The target is a RidA family protein from Pseudomonadota.

Target sequence: MPIHHIAAPPHIKTPPLSFGTRVGDLLFISGIPGFDAHGNLPDDFEAQFANVVTNFTRVLTEGGASLRDLVKVNVLLTRANDVAVMNRLYAAAFGPAPYPARTTCVVVALPDPKMLIEIEGVAAIATT

Starting minibinder sequence: MEFGSEVIKFKRKNKDGEEVELILIIIHEPNGVWAFVTSEDSDDPARMKPDQTIEDVIEELLNQ

Structure prediction before any mutation:
């Protein structure tokens, strides 16, 4: 089964990864951090969350999917105090119900010490 | 148009006259703009529908 790769934009330095991979009807999306269009991480949590949604939506669109096609989402946070505001913003961005399956973790660190949030997921693209 | 986002935090009075703090996020995409808004007092966030303005979605949240 062929694997299609969604590359990072050329102006963004990334680790050795694809932003997304598609095999059949499944689209796998890498952990997406909250970089802005200039490659910077804002200090504000809500700004990083908004950037994650923007970047995640870009990968979904390139993969032929939308937020409504998500079946699984993993939310990784570095600060427990952000869980409540994350859930409110998440409900707005990823809603309305029903929501995809979700894991939420508060981890010790993400690869860049300025990262407050990273989101990964799996989408299922229906063929009609 | 480029992909991007804006975050706006501000206060408004809800339908009961209580001041609430709102978080408005605007998502820019090549084919258009969408937005969503929440508050600490809201059980349900509001997401901008295709026939709404940003002001409409703010009013929807405040009237919950």

All the structures and outcomes here are computed predictions, and none has been tested by experiment.

We begin with Trp34 to Asn, on the binder's third strand, where the tryptophan rests against the target's Val53, Leu67 and Ala93. True or false: relative to the starting design, this mutation would favor binding? False; predicted binding is about the same, and the starting design remains the incumbent, our best so far. The asparagine makes no lasting contact, and the binder's Phe36 loses touch with target Phe49. The contacts do not explain why shedding this packing costs so little.

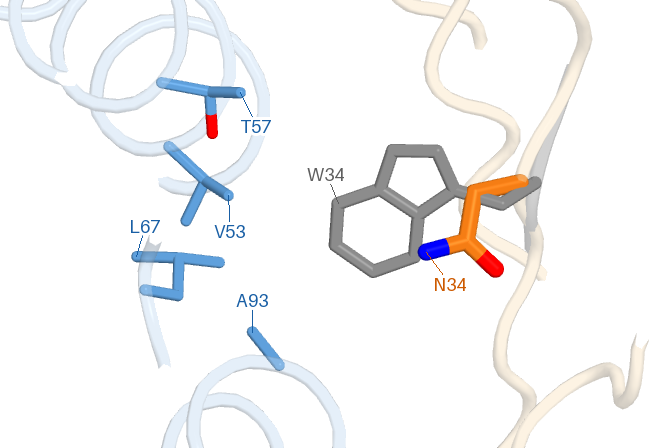
Trp34 to Asn, with the old side chain in gray, the new one in orange, and the target's Val53, Thr57, Leu67 and Ala93 in blue. In every panel, a dashed line is a polar contact in that particular model; a bond that most other predictions lack is treated as absent in the text.

The next step is Pro45 to Asn, on the fourth strand, where the proline lies against the target's Ala91 and Ala92. How does this variant fare compared with the incumbent? It is predicted to fare better, and we carry it forward. Asn45 touches the same alanines, while target Leu89 trades the binder's Ile25 for its Thr38. Proline restricts the backbone, so replacing it may let the sheet settle more comfortably on the target.

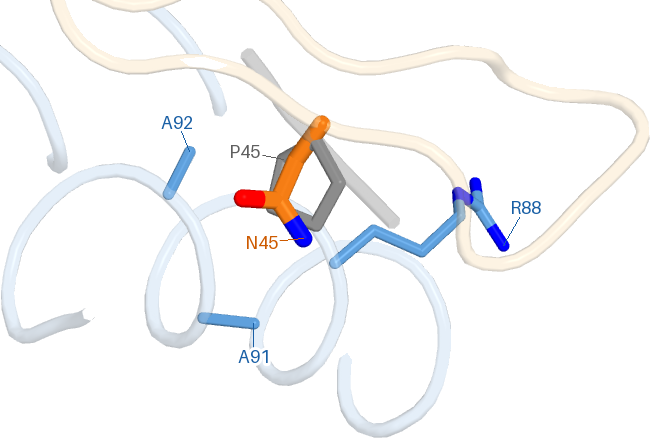
Pro45 to Asn, beside the target's Arg88, Ala91 and Ala92.

Val37, on the binder's third strand, only grazes target Ala92. Would Val37 to Thr hurt the binder's grip? No, binding is expected to hold steady, and the incumbent stays. Threonine grazes the same alanine, while the binder's Phe3 picks up target Thr57 and its Ile25 regains target Leu89. A side chain of similar shape probably matters little at so marginal a position.

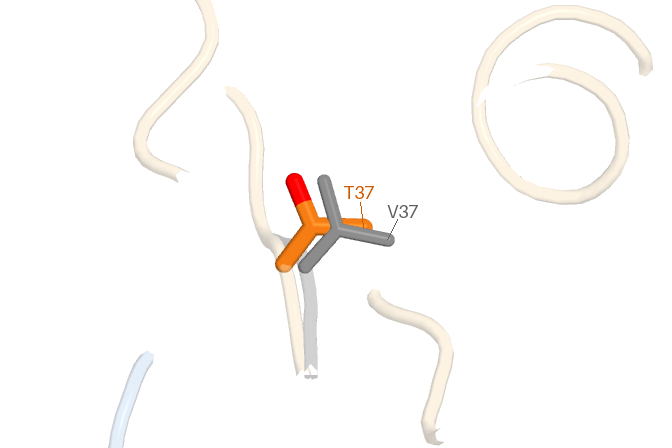
Val37 to Thr, with no target residue near enough to be drawn.

On the first strand, the binder's Ser5 sits against target Ala50 and hydrogen bonds to target Asn51. What does Ser5 to Ala do to binding? It leaves predicted binding essentially unchanged, so serine stays. Alanine keeps the Ala50 contact but has no hydroxyl to offer Asn51. That bond may be worth little, as is common when water can satisfy both partners.

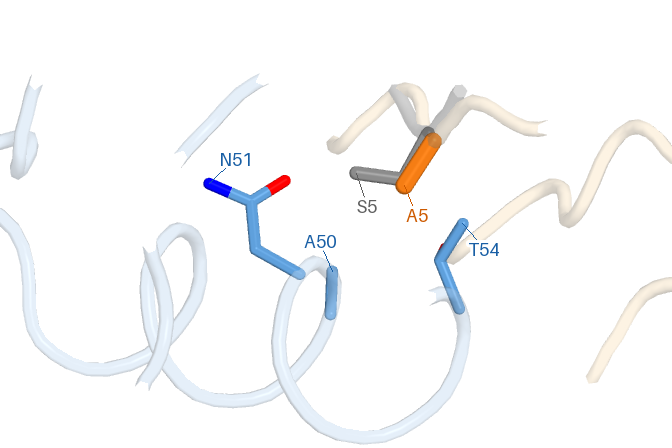
Ser5 to Ala, with the target's Ala50, Asn51 and Thr54.

Now take Phe36 to Asn, on the third strand, where the ring nestles among the target's Phe49, Val53, Ala92 and Ala93. True or false: this mutation would favor binding? False; predicted binding is far worse, and we keep phenylalanine. The variant cannot be placed on the target with confidence, so there are no new contacts to read. A small polar amide presumably cannot replace a ring that bridges the hydrophobic faces of neighboring target helices.

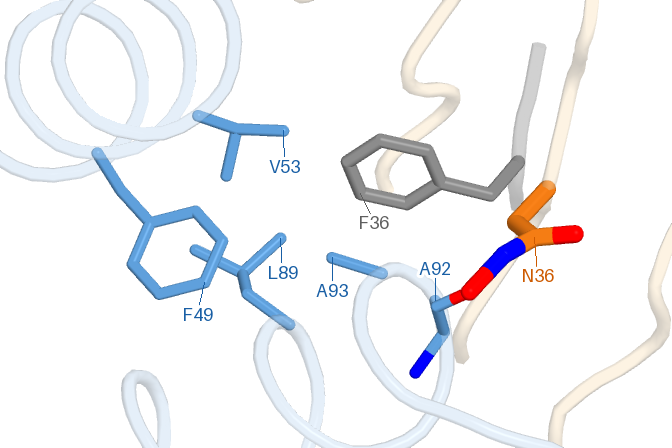
Phe36 to Asn, with the target's Phe49, Val53, Leu89, Ala92 and Ala93.

Glu40, in a binder loop, just brushes target Arg88. How does Glu40 to Trp fare against the incumbent? About equally, by prediction, and it is not kept. The tryptophan lies against the target's Glu46 and Val85, and a backbone hydrogen bond links it to Arg88. Extra contacts need not improve a design; perhaps the cost of holding a loop in place offsets them here.

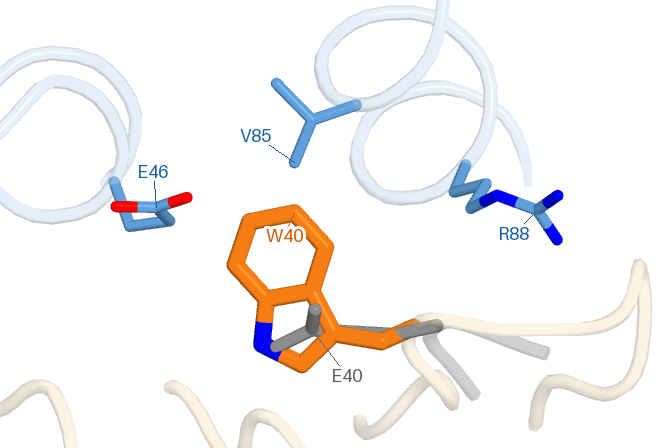
Glu40 to Trp, near the target's Glu46, Val85 and Arg88.

The binder's Ala46, on the fourth strand, makes only glancing contact with target Ala92. Would Ala46 to Val hurt the grip? Yes, it is predicted to weaken binding, so alanine stays. Valine finds no stable partner on the target, although the binder's Phe3, Ile25 and Trp34 gain contact with the target's Thr57, Leu89 and Ala93, respectively. These contacts do not account for the loss.

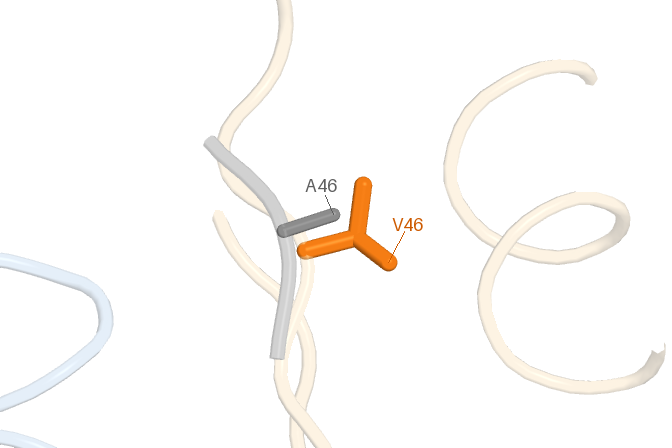
Ala46 to Val, with no target residue close enough to show.

On the second strand, the binder's Ile27 leans on target Val53. What does Ile27 to Val do? It leaves computed binding about where it was, and the incumbent stands. The shorter side chain touches target Thr54 instead. Both residues are branched, hydrophobic and at home in a strand, so one modest contact seems to substitute for another.

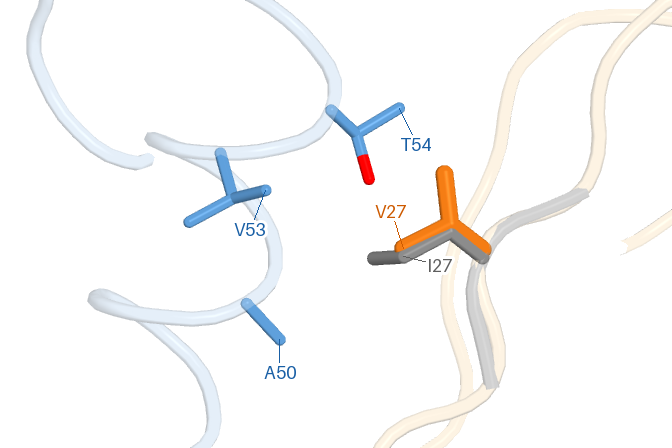
Ile27 to Val, alongside the target's Ala50, Val53 and Thr54.

Along the same strand, Ile25 touches target Ala50. True or false: Ile25 to Phe would favor binding? False; it is predicted to disfavor binding, and we keep isoleucine. The ring reaches the target's Glu46 and Leu89 as well as Ala50, and the binder's Trp34 gains target Ala93. However, the binder's Val7 loses target Ala47, and its Asn45 loses target Ala91. The added bulk may prop other parts of the sheet away from the target.

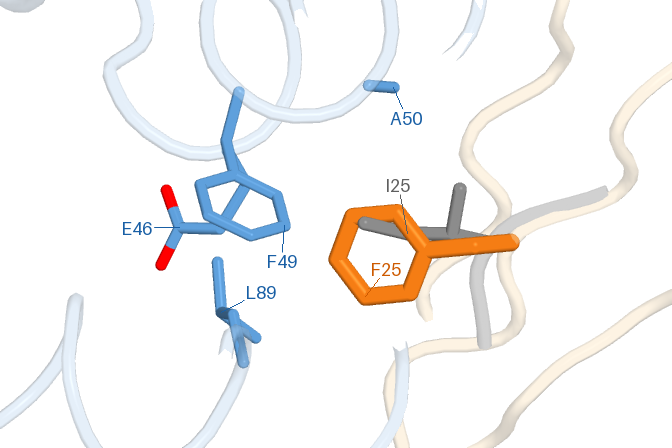
Ile25 to Phe, with the target's Glu46, Phe49, Ala50 and Leu89.

This step is Phe36 to Tyr, which adds a hydroxyl to the ring lying among the target's Phe49, Val53, Ala92 and Ala93. How does it fare compared with the incumbent? It fares worse in the prediction and is set aside. Tyrosine keeps Phe49, Ala92 and Ala93, but both it and the binder's Ile27 are now out of contact with Val53. Together with the asparagine result, this suggests a site that prefers a wholly nonpolar ring.

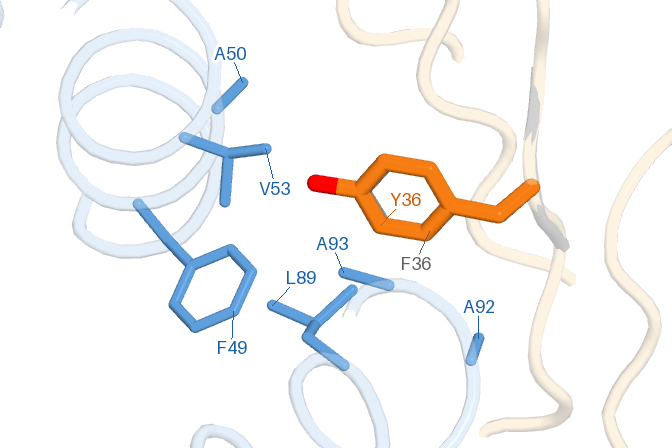
Phe36 to Tyr, amid the target's Phe49, Ala50, Val53, Leu89, Ala92 and Ala93.

Phe3, in a loop near the binder's amino terminus, rests on the target's Thr54 and Arg58. Would Phe3 to Gln loosen the binder's hold? No, modelled binding holds steady, and the incumbent is unchanged. Glutamine hydrogen bonds to Arg58, while the binder's Ile25 gains target Leu89 and its Ile27 gains target Thr54. These interactions may compensate for the lost ring.

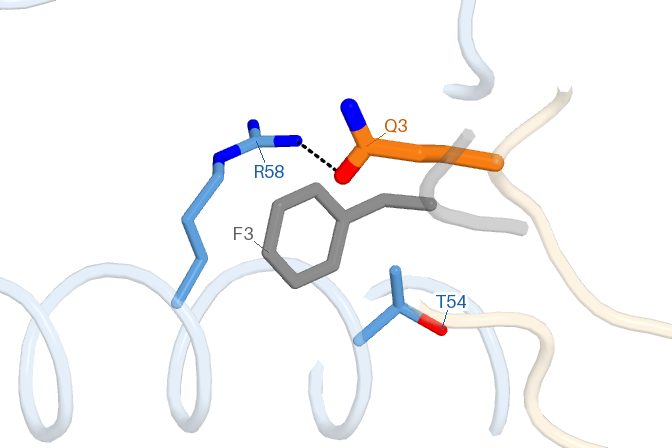
Phe3 to Gln, next to the target's Thr54 and Arg58.

Phe3 to Trp starts from that same ring on the target's Thr54 and Arg58. What does this mutation do to binding? It greatly enhances predicted binding, and the variant, which also carries Asn45, becomes the incumbent. Tryptophan keeps those partners and extends to the target's Thr57 and Thr61. Its broader ring probably covers more of the helix, where threonine methyl groups and the long arginine side chain offer a good surface for an aromatic residue.

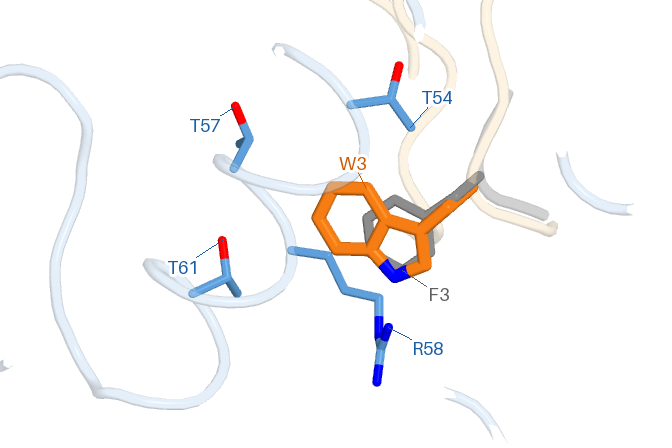
Phe3 to Trp, with the target's Thr54, Thr57, Arg58 and Thr61.

Back on the third strand, the binder's Thr38 lies against the target's Arg88 and Leu89. True or false: Thr38 to Val would favor binding? True; predicted binding improves, and Val38 joins the incumbent. Valine touches the same residues with nearly the same shape, but has a methyl in place of the hydroxyl. That likely makes a better match for leucine and the hydrocarbon stretch of arginine, and avoids stripping water from a polar group.

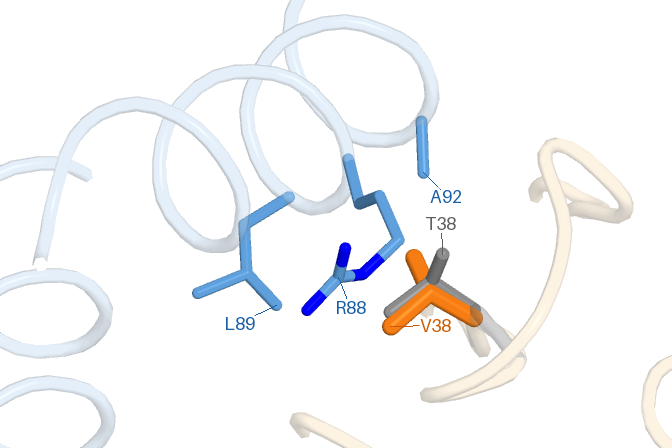
Thr38 to Val, beside the target's Arg88, Leu89 and Ala92.

In this incumbent, the binder's Glu40 sits close to another negative charge, target Glu46. How does Glu40 to Ser fare by comparison? It is predicted to fare about equally, so glutamate stays. The pairing of like charges disappears, and the binder's Ser40 and Ser42 each form a backbone hydrogen bond with target Arg88. Perhaps the repulsion is mild to begin with, and the new bonds merely replace bonds to water.

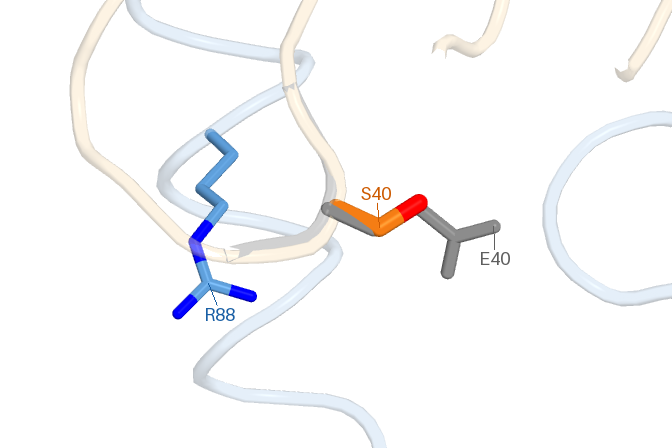
Glu40 to Ser, shown with the target's Arg88.

Glu40 to Gln keeps the side chain's length while removing its charge near target Glu46. Would this hurt the grip? No, binding is expected to stay level, and the incumbent remains. Glutamine only skims target Arg88. With tryptophan, serine and glutamine all making little difference, this loop position appears to care little about size or charge.

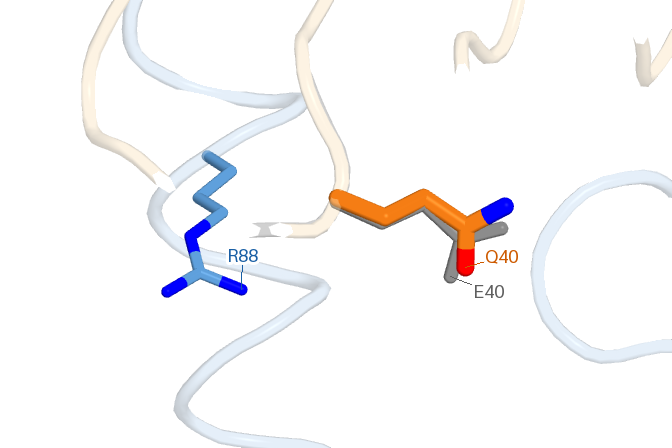
Glu40 to Gln, shown with the target's Arg88.

The binder's Ser39, on the third strand, shares a backbone hydrogen bond with target Arg88. What does Ser39 to Gly do? It impairs predicted binding, and we keep serine. The hydrogen bond survives, so the contacts offer no explanation. Glycine is flexible and generally a poor strand former, and it may loosen the segment that positions the binder's Phe36 and Val38.

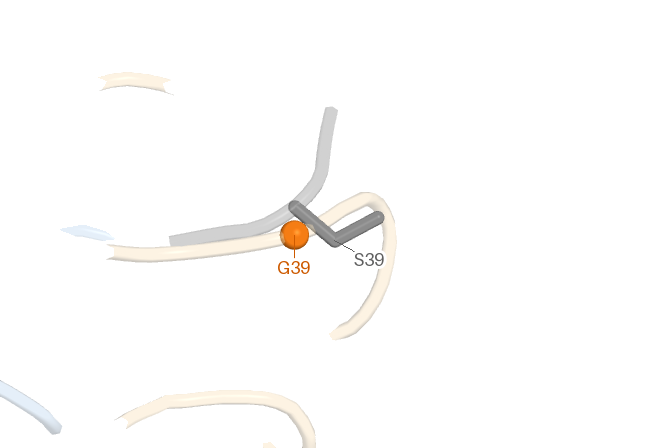
Ser39 to Gly, with no target residue drawn.

The best design overall combines Phe3 to Trp, Thr38 to Val and Pro45 to Asn. It is predicted to bind far better than the starting design, and its interface is modelled with confidence.

Final sequence: MEWGSEVIKFKRKNKDGEEVELILIIIHEPNGVWAFVVSEDSDDNARMKPDQTIEDVIEELLNQ

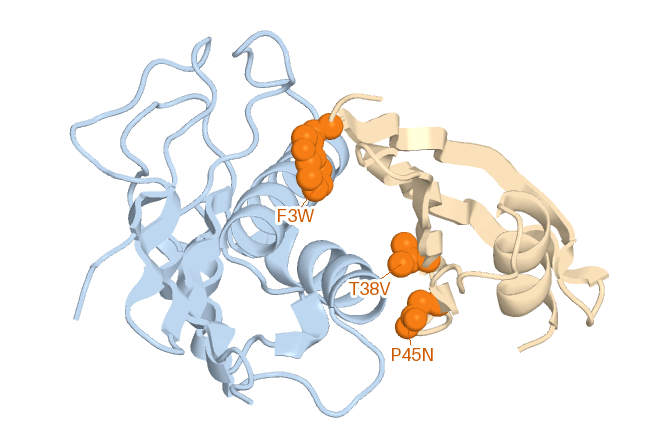
The whole final complex, with the target in pale blue, the binder in pale orange, and the side chains that differ from the start as orange spheres.

So what does this target want from a binder? The predictions favor a sheet that lays well-fitted nonpolar side chains across the target's helices. They favor phenylalanine at binder position 36, against the target's Phe49, Ala92 and Ala93; tryptophan at position 3, along the target's Thr54, Thr57, Arg58 and Thr61; and valine at position 38, against the target's Arg88 and Leu89. At position 45, beside target Ala92, they prefer asparagine to proline.

Around these, the binder's Lys9 forms salt bridges with the target's Asp44 and Glu46, and the binder's Val7 and Ile23 also touch that glutamate. Hydrogen bonds involving the backbone join the binder's Gly4 and Arg47 to the target's Thr54 and Ala93, respectively. None of these binder residues is mutated here, so their worth is unknown. Positions 5, 27, 34, 37 and 40 tolerate the substitutions tried without gaining from them.

The predictions disfavor a polar group at position 36, a bulky ring at 25, valine in place of alanine at 46, and glycine at 39. Added contacts alone are a poor guide: what the predictions favor is a side chain whose size and polarity suit the patch of target beneath it.